Biochemist: The target is restriction endonuclease subunit S from Bacillota, possibly just one domain of it: MSEVTTCFDNLRVPVTASDRVPGKIPYYGANGIQDYVSGYTHSGEFVLIAEDGANDLNDYPIQYVNGAIWVNNHAHVIAGYKEKLENKFLSYSLKTVKMSTFIVGSGRSKLNLKALLEIPISMPNHDEQCCIGKFIETIDKTITLHQ

The starting design is a 73-residue minibinder: SEEAFNALYRRVMRMVDGFVEKLKGRGVDDPDIKFPVYSHAQKKLRKLRRRLFGDDGEDEEEAEERLRRELRQ

Computed backbone of the complex, before any changes:
């Protein structure tokens, strides 16, 4: 994974709830959106994956995002290299990984950056990655519409 | 109703089978590439089943391992 991804963890900024300025930008923690704030730490297409504090290791917190977001220090922020690793495909591939294999620590589970970058990902060519990503979105919409 | 869920399950799995056949026609028949597609659909459907009918105690790891074995054959 490390040869096809860029890490943007250095831009993360934690803000306590009382210090947050309300707005429309999603504020992300380990398990997804915690709040909506004014301003952003990252803008673009990213995959967020819990570093620590994941609620469920069998439904590991991974989000695809595209836009302006604020990310605290409890989720990793990564993106695939353009035309090498498509980000929707990356998010779905990571969701199939048994994260307990890569998590270290006692008491509170932590997926550190080194372990994240060592996760093996099987990669068809970029066009097939895009097709797979679009198909998986279609599956999600189909299932949601029957709710 | 359980009947509606089973109909949805079959519909989704037919869509996945059809898509995987398209990948095969393009030369993509690697189990490690097919697994994420099947796994995503099955996980979503199992999650929906639990929400609709309650936790049945099914082990996600066993289901995923069974899927991996089927795709590697």
């Amino acid at each position: 994974m490390s040869e096809v991804t860029t890490c943007f963890d250095n831009l993360r900024v934690p803000v306590t709830a009382s210090d947050r300025v309300p707005g429309k930008i999603p504020y992300y923690g380990a398990n997804g959106i915690q709040d909506y704030v004014s301003g952003y730490t990252h803008s673009g297409e990213f995959v967020l994956i819990a570093e620590d504090g994941a609620n469920d290791l069998n439904d590991y917190p991974i989000q695809y995002v595209n836009g302006a977001i604020w990310v605290n220090n409890h989720a990793h922020v990564i993106a695939g290299y353009k035309e090498k690793l498509e980000n929707k495909f990356l998010s779905y591939s990571l969701k199939t990984v048994k994260m307990s294999t890569f998590i270290v620590g006692s008491g509170r589970s932590k997926l550190n950056l080194k372990a994240l970058l060592e996760i093996p990902i099987s990669m068809p060519n970029h066009d097939e990655q895009c097709c797979i990503g679009k198909f998986i979105e279609t599956i999600d919409k189909t299932i949601t519409l029957h709710q | 109703s359980e009947e509606a869920f089973n109909a949805l399950y079959r519909r989704v799995m037919r869509m996945v089978d059809g898509f995987v056949e398209k990948l095969k026609g393009r030369g993509v028949d690697d189990p490690d590439i097919k697994f994420p597609v099947y796994s995503h659909a099955q996980k979503k459907l199992r999650k929906l089943r639990r929400r609709l009918f309650g936790d049945d105690g099914e082990d996600e790891e066993e289901a995923e391992e069974r899927l991996r074995r089927e795709l590697r054959q």

How does it sit?

Structural biologist: Every structure and binding effect here comes from computation, with nothing measured at the bench. The binder's first two helices lie against a target helix bearing Ile132, Phe135, Ile139, Asp140, Ile143 and His146. Binder helix 2 also reaches the target's Tyr92 and Thr96, and helix 3 adds polar contacts there and at Lys98. This design is our initial reference, and any variant that improves on the reference replaces it.

Biochemist: What does L8N do in helix 1?

Structural biologist: Predicted affinity is far lower. The binder's Leu8 rests against the target's His146, whereas the Asn8 variant cannot be placed reliably on the target. A small polar amide is probably a poor substitute for a hydrophobic side chain here.

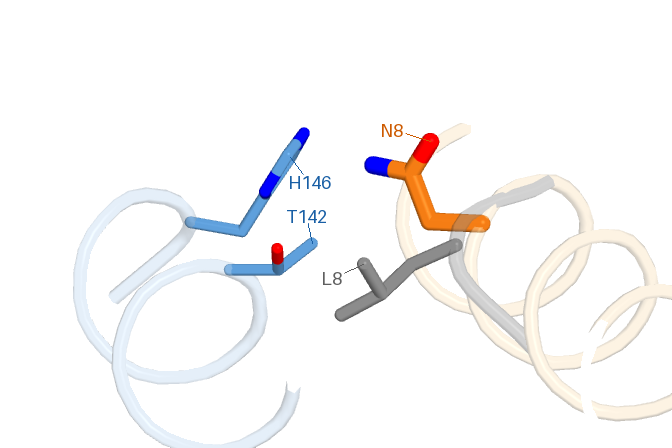
L8N, overlaid on the earlier design's pose, with the old side chain gray, the new one orange, and target residues Thr142 and His146 blue. Each close-up shows one of several predicted models, with close polar atoms joined by dashes; a bond that most other predictions lack is treated as absent in the text.

Biochemist: And K44Y, in helix 2?

Structural biologist: The modelled interaction gets much weaker. Lys44 forms a salt bridge with the target's Asp140 and leans on Ile143. Tyrosine leaves no dependable pose to inspect, but it lacks the charge for that bridge, and its rigid ring may fit badly.

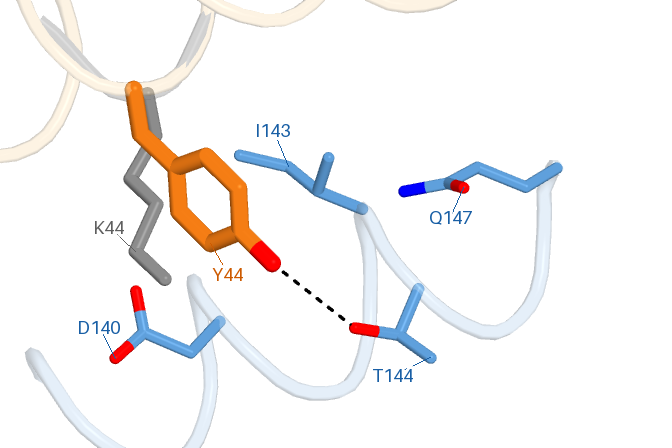
K44Y beside target residues Asp140, Ile143, Thr144 and Gln147.

Biochemist: What about K44R?

Structural biologist: That is a better predicted binder, and it becomes the reference. Arg44 keeps the salt bridge and the Ile143 contact, and also lies closely against the target's Asp140. Its broad guanidinium group probably engages the carboxylate more fully than lysine's amine does.

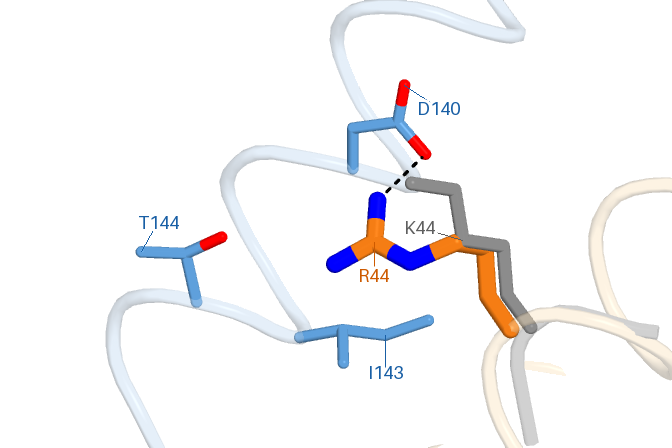
K44R with target residues Asp140, Ile143 and Thr144.

Biochemist: How does F19M fare in helix 1?

Structural biologist: Predicted affinity falls sharply. Phe19 nestles against the target's Cys131, Ile132 and Phe135, while the methionine variant has no trustworthy placement. Both side chains are hydrophobic, so the ring's flat, rigid shape may be what matters.

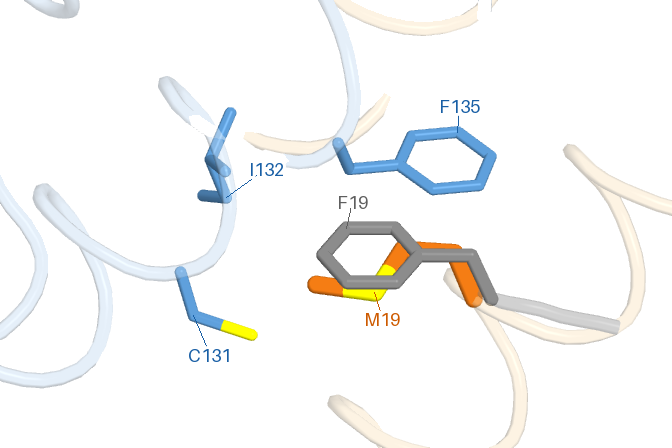
F19M near target residues Cys131, Ile132 and Phe135.

Biochemist: And M15R, one turn earlier?

Structural biologist: The modelled interaction gets stronger, so M15R joins K44R in the reference. Met15 touches the target's Phe135 and Ile139. Arg15 gives up Phe135, stays against Ile139 and hydrogen-bonds to Thr142. Its long chain seems suited to crossing a nonpolar patch to reach a hydroxyl. The binder's Arg44 also trades its packing against Asp140 for hydrogen bonds to that residue's backbone and to Thr144, which may contribute.

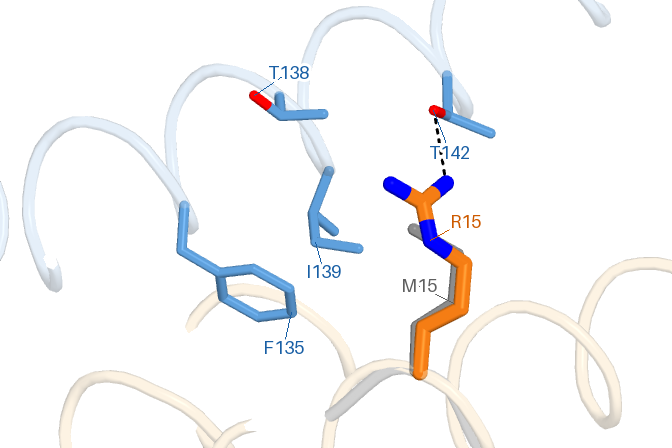
M15R with target residues Phe135, Thr138, Ile139 and Thr142.

Biochemist: What happens with L8A?

Structural biologist: It is a poorer predicted binder. Ala8 still touches the target's His146, as leucine does, but a methyl group presumably buries less surface.

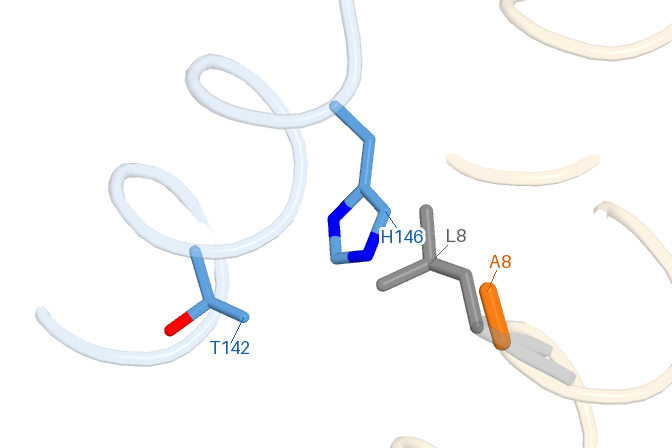
L8A beside target residues Thr142 and His146.

Biochemist: And with L8F?

Structural biologist: Predicted affinity is higher, and the substitution is carried forward. Phe8 extends leucine's contact with the target's His146 to Thr142 and Ile143, although the binder's Arg68 loses its hydrogen bond to the backbone of the target's Thr96. Taken with asparagine and alanine, this suggests that position 8 rewards hydrophobic bulk.

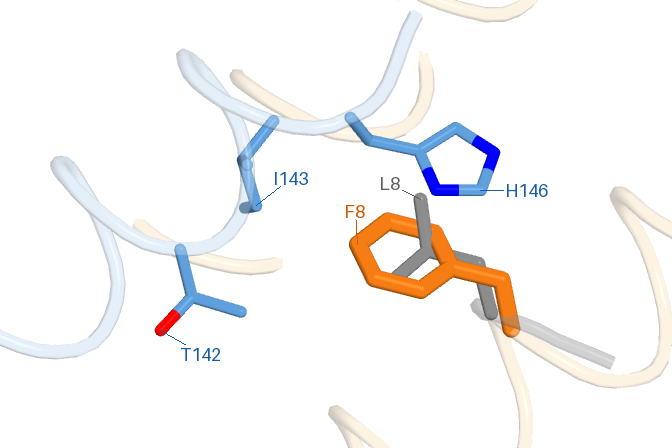
L8F with target residues Thr142, Ile143 and His146.

Biochemist: What about its neighbor, with Y9A?

Structural biologist: Predicted affinity is essentially unchanged, so the reference keeps Tyr9. Neither side chain engages the target consistently, which likely explains why the ring is dispensable.

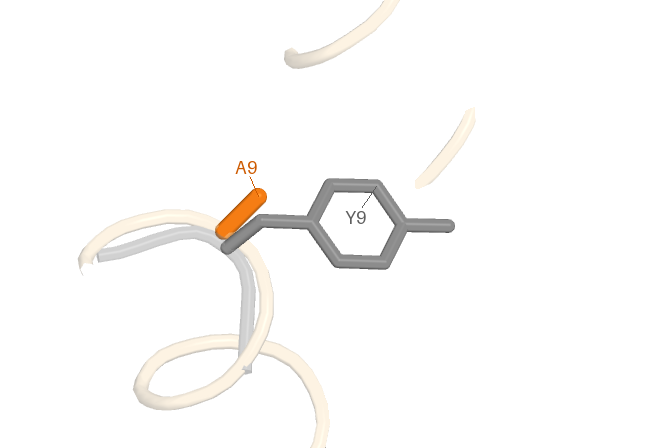
Y9A, with no target residue close enough to draw.

Biochemist: What does D32E do in helix 2?

Structural biologist: The modelled interaction stays about as strong, and Asp32 remains. Either acid only grazes the target's Ser122, so the extra length seems to offer little. The binder's Arg51 gains a contact with the target's Gln147, to no evident benefit.

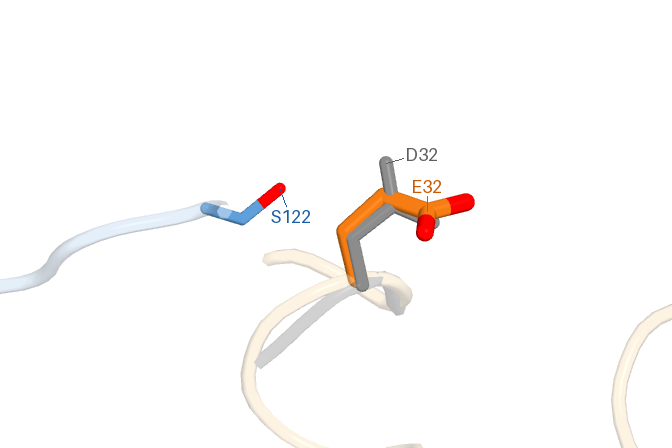
D32E beside target residue Ser122.

Biochemist: And P36I, in the same helix?

Structural biologist: This variant is a better predicted binder and takes over as the reference. Pro36 touches only the target's Thr96, while Ile36 also reaches Phe89, Tyr92 and Ser93. The branched hydrophobic side chain probably fills this partly aromatic patch better, and removing proline may ease the helix. Nearby, the binder's Asp32 now hydrogen-bonds to the target's Ser122 and its Ile33 reaches Phe89, though its Lys43 loses a hydrogen bond to the backbone of the target's Lys95.

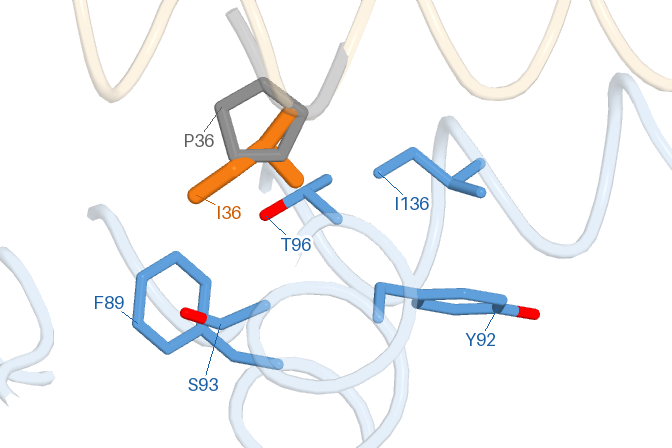
P36I with target residues Phe89, Tyr92, Ser93, Thr96 and Ile136.

Biochemist: How about F35H, next door?

Structural biologist: Predicted affinity is lower. Both rings lie against the target's Thr96, so the contacts alone do not explain it. The smaller, more polar histidine may cover threonine's methyl group less well.

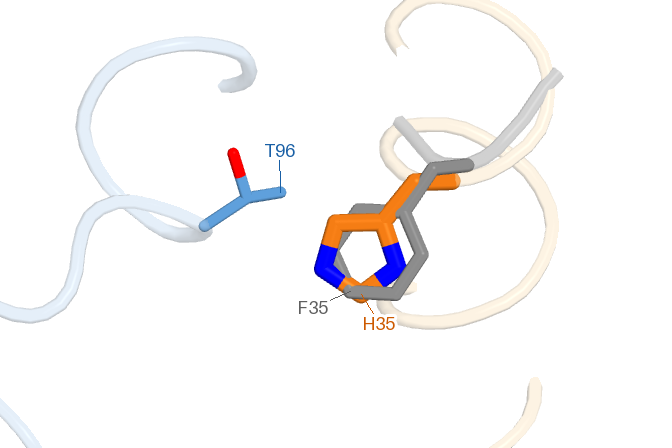
F35H beside target residue Thr96.

Biochemist: What does D59S do in the binder's loop?

Structural biologist: It makes no real difference to predicted affinity and is not kept. Neither residue has a lasting contact with the target. Elsewhere, the binder's Arg51 gains a hydrogen bond to the target's Gln147, while its Leu48 loses touch with Ile143 and His146.

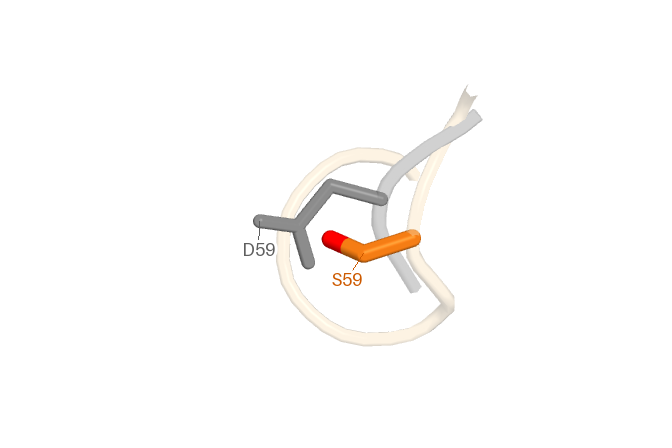
D59S on the binder, with no target residue close enough to draw.

Biochemist: What does F19M do on the present reference?

Structural biologist: The modelled interaction gets weaker, though less drastically than before. This time there is a pose, perhaps because the intervening substitutions steady the complex. Phe19 now contacts the target's Ile132 and Phe135, and Met19 touches both plus Cys131. The binder's Val28 and Val37 gain contacts with the target's Pro124 and Ile136 respectively, while its Leu48 loses His146. Touching more residues need not mean fitting better, and a flexible chain may simply replace the ring poorly.

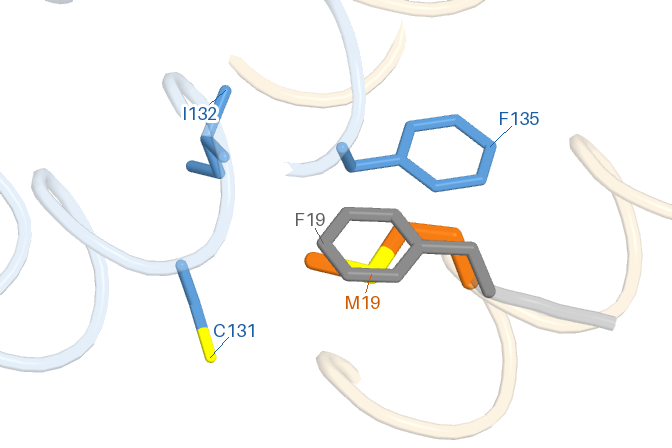
F19M with target residues Cys131, Ile132 and Phe135.

Biochemist: And N6D, early in helix 1?

Structural biologist: It is a comparable predicted binder, so Asn6 stays. Neither residue holds on to the target, and the added charge apparently matters little.

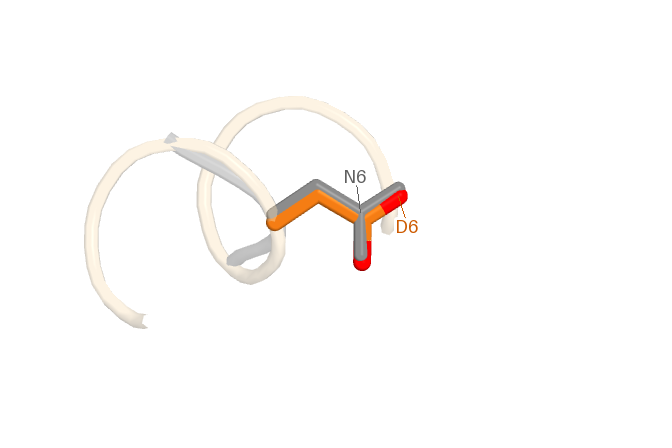
N6D, with no target residue near enough to show.

Biochemist: What about R51N, in helix 2?

Structural biologist: Predicted affinity hardly moves, and the reference stands. Arg51 has no regular partner on the target, and Asn51 merely brushes Gln147. The binder's Leu48 loses its contact with the target's His146 at no clear cost.

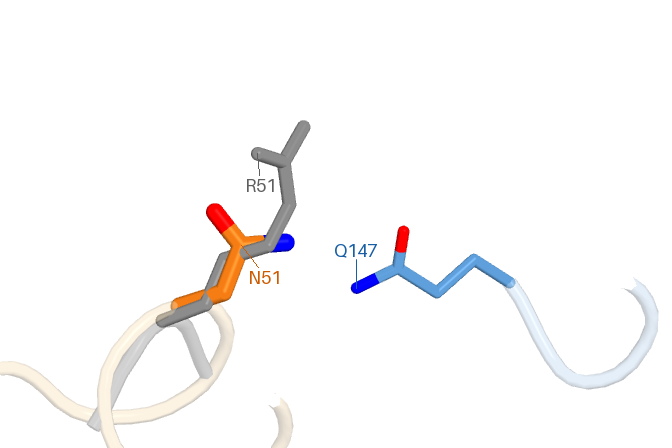
R51N beside target residue Gln147.

Biochemist: How does R26M fare in helix 1?

Structural biologist: The modelled interaction is about the same, so Arg26 is retained. Arginine lies against the target's Glu128 and forms a salt bridge with it, whereas methionine only skims it. That bridge may be worth little because water competes for charges at the edge of an interface.

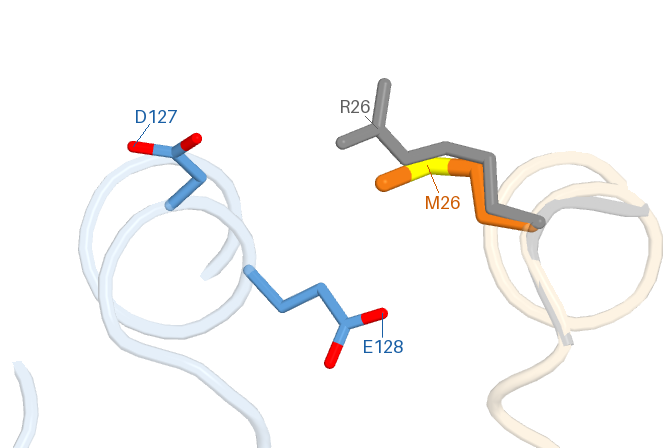
R26M near target residues Asp127 and Glu128.

Biochemist: And K43L, in helix 2?

Structural biologist: Predicted affinity drops. In the reference, Lys43 forms a salt bridge with the target's Asp59, in a loop. Leucine is shorter and uncharged, and finds no stable partner. This ion pair seems to contribute more than the one at Glu128.

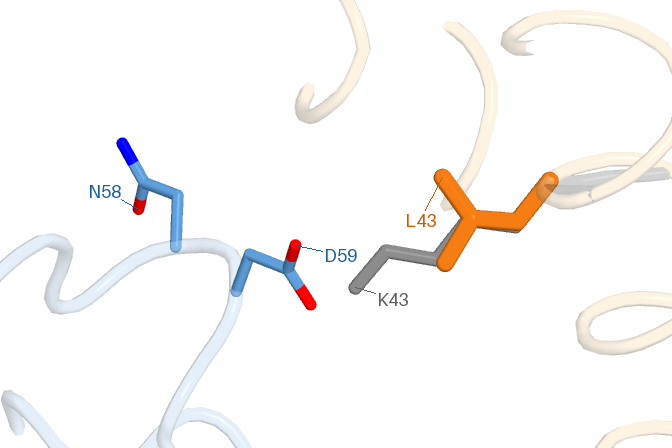
K43L near target residues Asn58 and Asp59.

Biochemist: What does F19W do?

Structural biologist: It makes a poorer predicted binder. Phe19 sits against the target's Ile132 and Phe135, but Trp19 leaves Ile132 and meets Phe135, Thr138 and Ile139. The binder's Val12, Val16 and Arg26 lose their packing against the target's Ile139, Phe135 and Glu128 respectively. New contacts from the binder's Leu23, Ile33 and Ala41 apparently fail to compensate. The larger ring probably forces its neighbors into a less favorable arrangement.

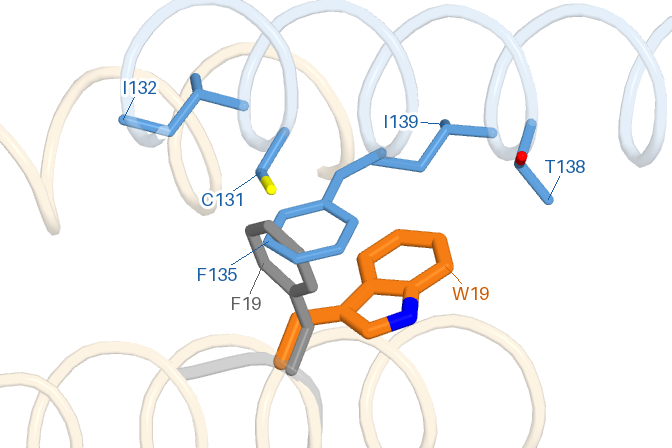
F19W with target residues Cys131, Ile132, Phe135, Thr138 and Ile139.

Biochemist: Which design comes out best overall?

Structural biologist: The one carrying K44R, M15R, L8F and P36I. Its predicted affinity is far higher than the starting design's, and its interface is modelled with confidence.

Its sequence is: SEEAFNAFYRRVMRRVDGFVEKLKGRGVDDPDIKFIVYSHAQKRLRKLRRRLFGDDGEDEEEAEERLRRELRQ

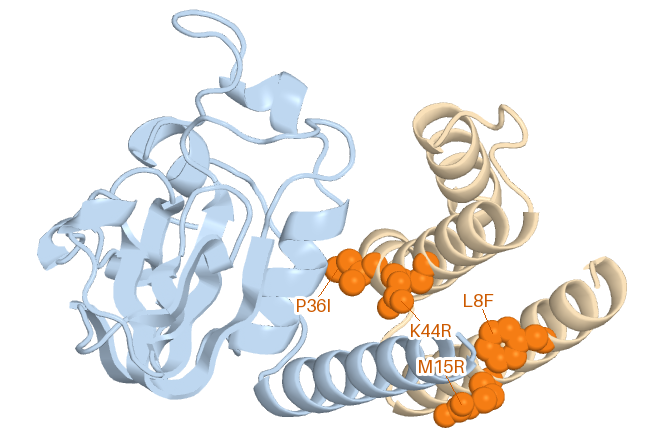
The whole final complex, with the target pale blue, the binder pale orange and the side chains that differ from the start as orange spheres.

Biochemist: So what does this target want from a binder?

Structural biologist: The predictions favor well-fitted hydrophobic side chains along the target helix from Ile132 to His146. That means phenylalanine at binder position 8, over Thr142, Ile143 and His146, and at position 19, against Ile132 and Phe135. The binder's Val12, Val16, Leu23, Val37, His40, Leu45 and Leu48 also line this surface, though no variant probes them. On the target's patch from Phe89 to Thr96, the predictions favor isoleucine at binder position 36 and phenylalanine at 35.

They also favor long, positive side chains at particular sites: Arg44 for the target's Asp140 and Thr144, Arg15 for its Thr142, and Lys43 for its Asp59. Binder positions 6, 9, 26, 32, 51 and 59 tolerate the substitutions tried. The predictions argue against small or polar residues at 8, methionine or tryptophan at 19, histidine at 35, and replacing the positive charge with leucine at 43 or tyrosine at 44.